# Antibody recognition of 4-oxalocrotonate tautomerase

The target, 4-oxalocrotonate tautomerase: MPLLQFDIIEGRSEEEVKTLLDTAHKVVLEAFSVPERDRYQIVHENKAWQMVFQDTGLGFERSEKFVMLRVFTSPRSDEQKQFFMKRLAEELRTVCGIEGNDLMISFISNNKGDWSFGYGEAQYMTGTL

The starting antibody Fv, with its heavy chain (HC) and light chain (LC) each numbered sequentially: VH: EVTLKESGPALVKPTQTLTLTCTFSGFSLSTDDEGVGWIRQPPGKALEWLANINYEDEKTYNPSLKNRLTISKDTSKNQVVLTMTNMDPVDTATYYCARISVYTFSVWGQGTMVTVSS VL: DIQMTQSPSSLSASVGDRVTITCLASEDIKDFLAWYQQKPGKAPKLLIYAADLLKSGVPSRFSGSGSGTDYTLTISSLQPEDFATYYCQQGYKGLFTFGGGTKVEIK

All structures here are modelled, and every effect on binding is a prediction drawn from them rather than a measurement.

## HC CDR3 and CDR1 against the target

The first mutant changes HC Val102 to Leu and LC Lys30 to Ser. By the model, it is more likely to bind than the starting design. HC Val102, in CDR3, rests against a target helix at Glu79, Gln80 and Phe83. Leucine keeps these contacts and also reaches target Ala31 on another helix, suggesting that the longer nonpolar side chain fills the space better.

LC position 30 only grazes target Arg87 either way, although removing the lysine may ease repulsion. Elsewhere, LC Tyr49 gains contact with target Phe83 and a hydrogen bond to the Glu79 backbone, while HC Ser101 loses its hydrogen bond to target Ser77. Both mutations enter the parent sequence, the best design so far, on which the next mutant is built.

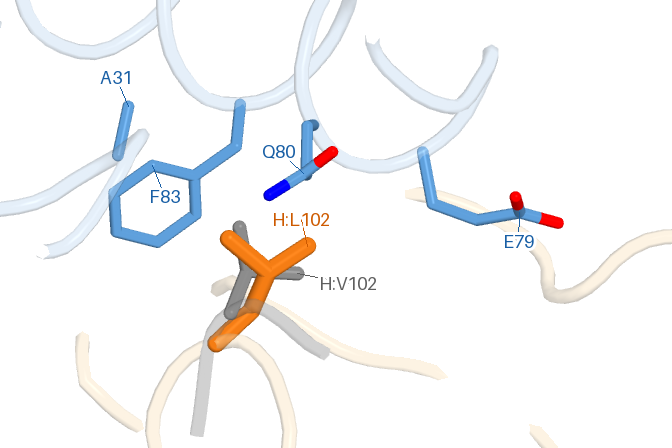
HC Val102 to Leu beside target Ala31, Glu79, Gln80 and Phe83, with the old side chain gray, the new one orange and target residues blue. Throughout, dashed lines are the polar contacts of just the one model drawn; the text counts only contacts that most of the models share.

The next mutant combines HC Thr60 to Val, HC Leu102 to Asp, LC Ser30 to Arg and LC Asp31 to Ser. The model makes it less likely to bind. HC Asp102 still touches target Gln80 and Phe83 but loses Ala31 and Glu79. A carboxylate is costly to strip of water, and probably sits poorly between an aromatic ring and another acid. LC Arg30 forms a salt bridge with target Glu91 but approaches the positive Arg87, and LC Ser31 gives up a salt bridge to target Lys86. HC position 60 makes no lasting contact. The parent sequence is unchanged.

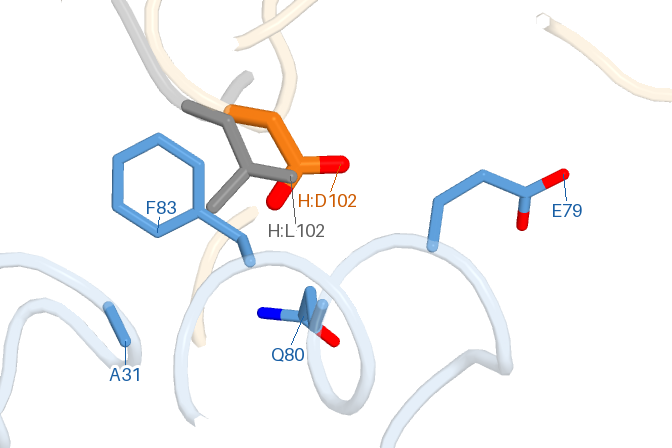
HC Leu102 to Asp, with target Ala31, Glu79, Gln80 and Phe83.

Pairing HC Asp32 to Glu with LC Asp31 to Ser gives a mutant predicted to be more likely to bind. HC Asp32, in CDR1, has no stable hold on the target. Glutamate, a methylene longer, lies against target Val34 and forms a salt bridge with Arg76, despite coming near the negative Asp38. LC position 31 exchanges its salt bridge to target Lys86 for a hydrogen bond to Glu90. The added reach is a plausible explanation, but neither mutation is tested alone. Both are carried forward.

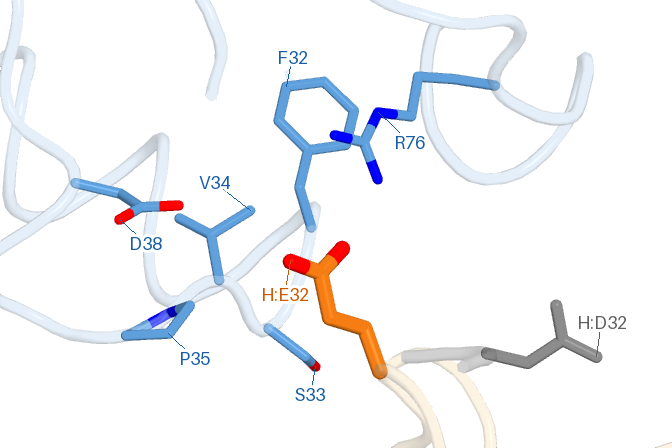
HC Asp32 to Glu among target residues including Val34, Pro35, Asp38 and Arg76.

With HC Ile100 to Val, HC Leu102 to Asn, HC Ser106 to Asp and LC Ser30 to Asp, the antibody is far less likely to bind, by the model. HC Asn102 makes a hydrogen bond to the backbone of target Glu79 but loses Ala31. Asparagine is uncharged and branched like leucine, so the result hints that polarity itself is unwelcome here. LC Asp30 pairs with target Arg87 while approaching the like charge of Glu91, and HC positions 100 and 106 have no steady partners. None of these mutations is kept.

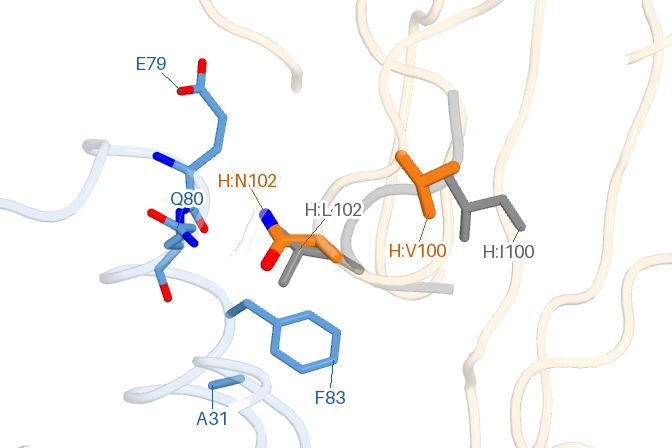
HC Leu102 to Asn and HC Ile100 to Val, shown with target Ala31, Glu79, Gln80 and Phe83.

## The HC rim and the residues behind it

Another mutant carries HC Asp33 to Gly, HC Glu56 to Gln, HC Glu58 to Lys and HC Ser106 to Glu. Binding becomes more likely in the model. None of the old side chains engages the target consistently. Afterwards, HC Gly33 brushes target Phe32 and Ser33, HC Gln56 brushes target Pro35, and the unchanged HC Glu32 settles against that proline. HC positions 58 and 106 remain out of contact. Thinning the negative charge around HC Glu32, or giving its loop the freedom of glycine, may help it seat. All four mutations join the parent sequence.

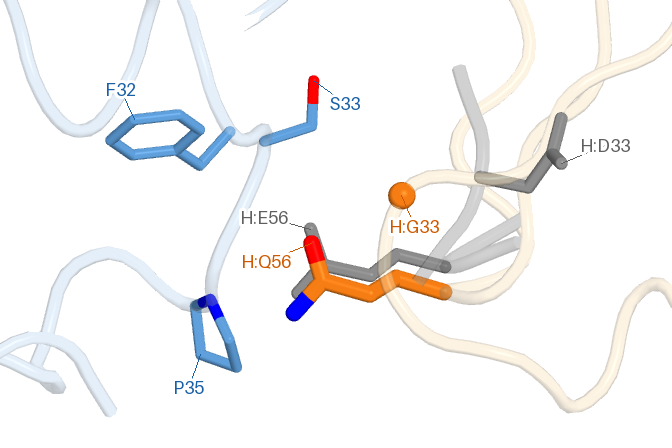
HC Asp33 to Gly and HC Glu56 to Gln near target Phe32, Ser33 and Pro35.

HC Gly35 to Glu, HC Ile100 to Val and LC Phe96 to Tyr together make a mutant that the model finds more likely to bind. None of these positions holds a steady contact with the target before or after, so the contacts do not explain the gain. An indirect effect on loop shape or on the pairing of HC with LC is possible. All three are retained.

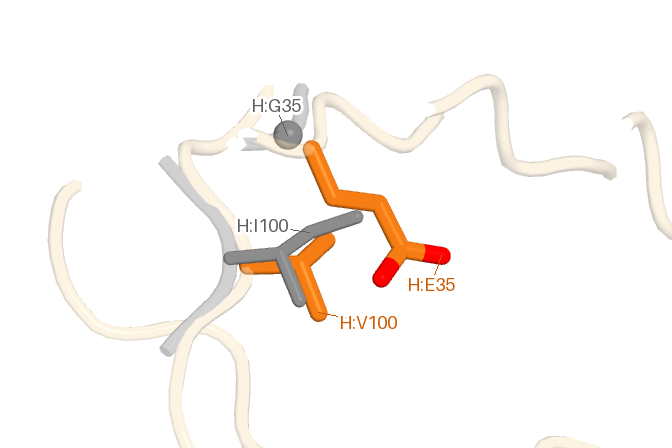
HC Gly35 to Glu and HC Ile100 to Val, with no target residue close enough to draw.

## The LC along the helix from Glu79 to Glu90

Changing LC Ser31 to Lys and LC Ala50 to Gln leaves the antibody less likely to bind, according to the model. LC Ser31 only skims target Lys86 and Glu90. Lysine forms a salt bridge with Glu90 but also brings its charge close to Lys86. LC Gln50 keeps alanine's contact with target Phe83 and adds Arg87, yet loses the backbone hydrogen bond to Lys86. HC Tyr103 also loses its hydrogen bond to the backbone of target Glu30, so the longer side chains may disturb the wider fit. The parent sequence stands.

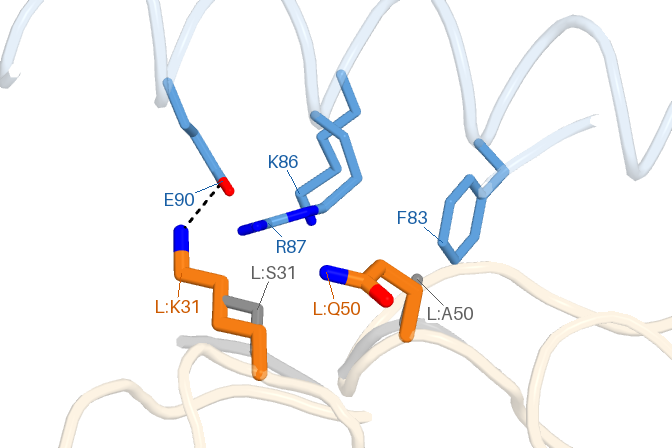
LC Ala50 to Gln and LC Ser31 to Lys, with target Phe83, Lys86, Arg87 and Glu90.

A mutant with HC Tyr55 to Thr and LC Tyr49 to Leu is computed to be less likely to bind. HC Tyr55 makes a hydrogen bond to the backbone of target Ser33, which threonine does not replace. LC Tyr49, although a framework residue, lies against target Glu79 and Phe83 and bonds to the Glu79 backbone, whereas leucine scarcely reaches Glu79. The salt bridge from HC Glu32 to target Arg76 disappears too. Tyrosine's long reach and terminal hydroxyl appear useful, and both tyrosines stay.

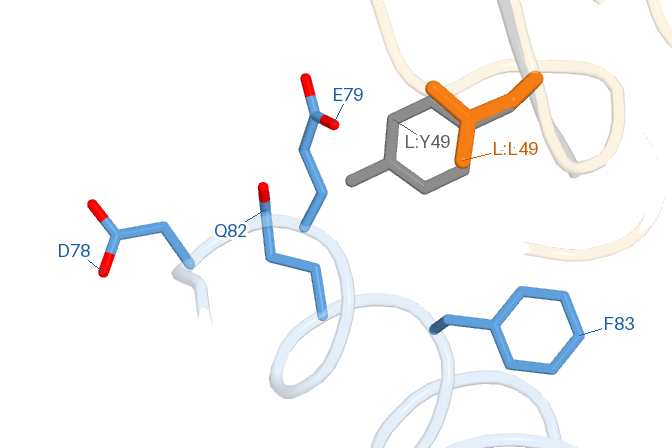
LC Tyr49 to Leu beside target Asp78, Glu79, Gln82 and Phe83.

The following mutant changes LC Ser31 to His, LC Asp52 to Tyr and LC Ser56 to Arg. By the model, it is much less likely to bind. LC His31 and Tyr52 both form hydrogen bonds with target Glu90, while LC Arg56 only brushes target Asp78 and Glu79. Target Lys86 now rests against the new tyrosine but loses its salt bridge with LC Asp52 and its hydrogen bond with the LC Ala50 backbone. The new contacts seem a poor exchange for those around the lysine, and the mutations are dropped.

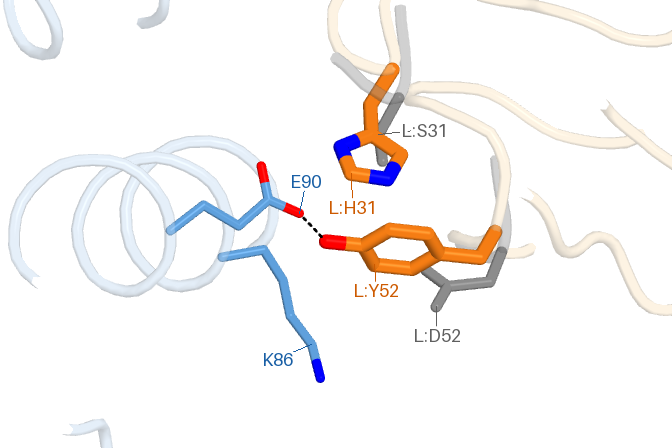
LC Ser31 to His and LC Asp52 to Tyr, with target Lys86 and Glu90.

When LC Asp52 to Gln is combined with LC Leu53 to Tyr, binding is predicted to be far less likely. Neutral LC Gln52 loses the salt bridge to target Lys86 and finds no other partner. LC Leu53 lies across target Gln82 and Lys86, but tyrosine keeps only Lys86. HC Tyr103 and LC Tyr49 also lose their hydrogen bonds to the target backbone. Both replacements of LC Asp52 thus accompany large setbacks, which suggests that its charge matters, though neither isolates it. The parent sequence is retained.

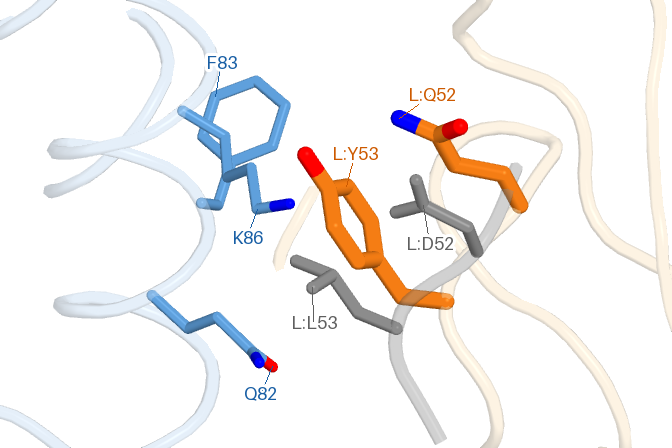
LC Leu53 to Tyr and LC Asp52 to Gln near target Gln82, Phe83 and Lys86.

## HC CDR1 and the target loop at Ser33

HC Glu32 to Tyr and HC Gly33 to Tyr arrive together with LC Ala50 to Gln and LC Lys55 to Leu. The model rates this mutant far less likely to bind. It cannot be placed reliably on the target, so its contacts are unknown. In the parent sequence, HC Glu32 pairs with target Arg76 and LC Lys55 with target Glu79. Removing these charges while enlarging a glycine and an alanine could spoil both electrostatic and steric fit. Nothing is carried forward.

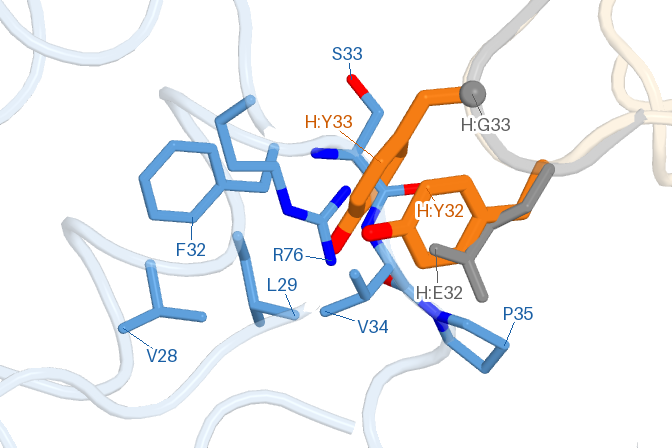
HC Glu32 to Tyr and HC Gly33 to Tyr, laid onto the parent's pose near target Phe32, Ser33, Val34, Pro35 and Arg76.

HC Gly33 to Asp and HC Gln56 to Glu restore two starting residues, and the resulting mutant is less likely to bind, by the model. Where glycine only grazes the target loop, HC Asp33 forms a salt bridge with target Arg76 and a hydrogen bond with Gln80. HC Glu56 sits more firmly against target Pro35. These apparent gains do not explain the outcome. The cost of desolvating acids, or of crowding them near HC Glu32, may outweigh them. The parent sequence keeps HC Gly33 and Gln56.

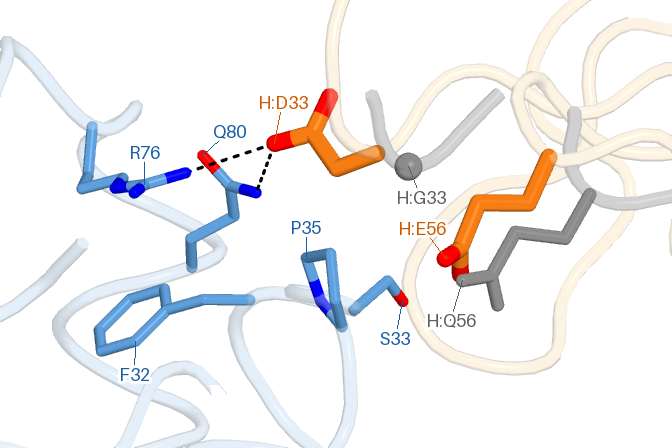
HC Gly33 to Asp and HC Gln56 to Glu, with target Phe32, Ser33, Pro35, Arg76 and Gln80.

## Both chains around target Phe83

A mutant bearing HC Leu102 to Thr, LC Ala50 to Gln and LC Leu53 to Thr is much less likely to bind in the model. HC Thr102 falls short of target Ala31, and LC Thr53 retains only a light touch on target Gln82 and Lys86. LC Gln50 preserves the backbone hydrogen bond to Lys86 this time, but LC Tyr49 loses target Phe83 and its bond to the Glu79 backbone. Shorter, more polar replacements for the leucines probably loosen the packing, although the glutamine may contribute. The mutations are discarded.

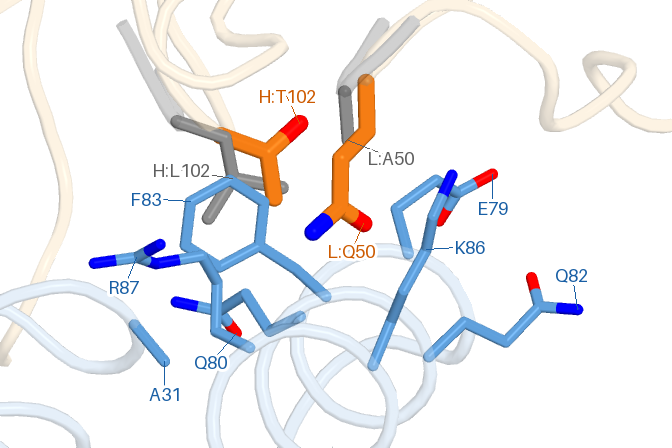
HC Leu102 to Thr and LC Ala50 to Gln among target residues including Ala31, Glu79, Phe83 and Lys86.

HC Leu102 to Val, HC Tyr103 to Glu, LC Phe32 to Asp and LC Tyr49 to Asn yield a mutant predicted to be far less likely to bind. No dependable arrangement of the complex emerges. In the parent sequence, each of these positions touches target Phe83, and HC Tyr103 and LC Phe32 also lie against target Glu30. The mutations presumably dismantle the aromatic surroundings of Phe83 and bring acids toward Glu30. The parent sequence remains as it was.

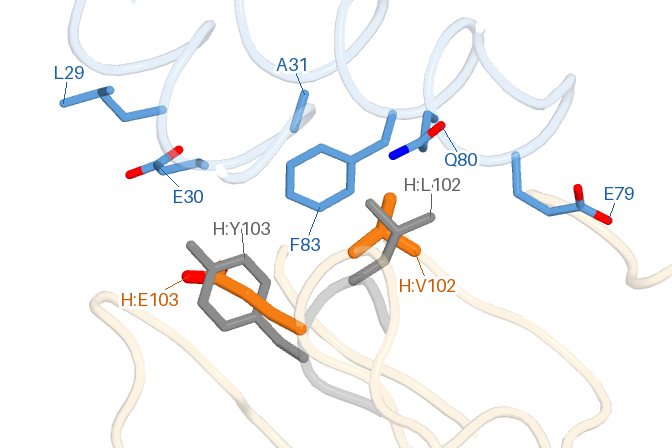
HC Leu102 to Val and HC Tyr103 to Glu, with target Leu29, Glu30, Ala31, Glu79, Gln80 and Phe83.

## The interface as a whole

The best design is the sixth mutant, which the model finds far more likely to bind than the starting antibody.

Its sequence: VH: EVTLKESGPALVKPTQTLTLTCTFSGFSLSTEGEEVGWIRQPPGKALEWLANINYQDKKTYNPSLKNRLTISKDTSKNQVVLTMTNMDPVDTATYYCARVSLYTFEVWGQGTMVTVSS VL: DIQMTQSPSSLSASVGDRVTITCLASEDISSFLAWYQQKPGKAPKLLIYAADLLKSGVPSRFSGSGSGTDYTLTISSLQPEDFATYYCQQGYKGLYTFGGGTKVEIK

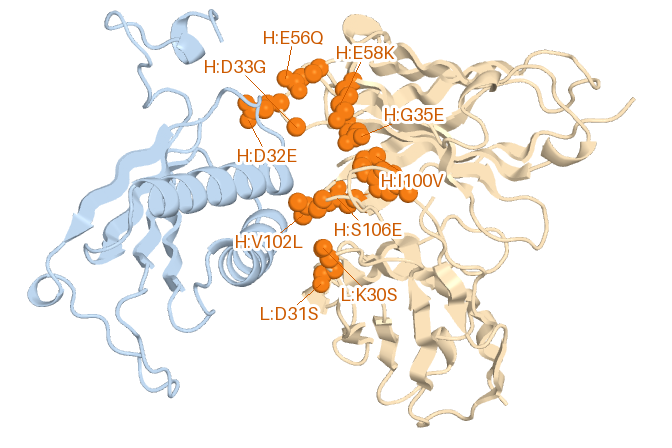
The final complex, with the target pale blue, the antibody pale orange and side chains that differ from the start as orange spheres.

Because mutations always come in groups, preferences at single positions are inferences. The predictions favor a nonpolar and aromatic enclosure for target Phe83, built from HC Leu102, HC Tyr103, LC Phe32, LC Tyr49 and a small LC Ala50, with LC Leu53 alongside. Around it they favor matched charges: HC Glu32 for target Arg76, LC Asp52 for target Lys86 and LC Lys55 for target Glu79. Tyrosines at HC 55, HC 103 and LC 49 add hydrogen bonds to the target backbone.

The predictions disfavor short or polar residues at HC 102, glutamine at LC 50, acids together at HC 33 and 56, and removal of the aromatic rings or matched charges. An extra salt bridge at the rim is no assurance of better predicted binding, especially where a like charge lies next to its partner.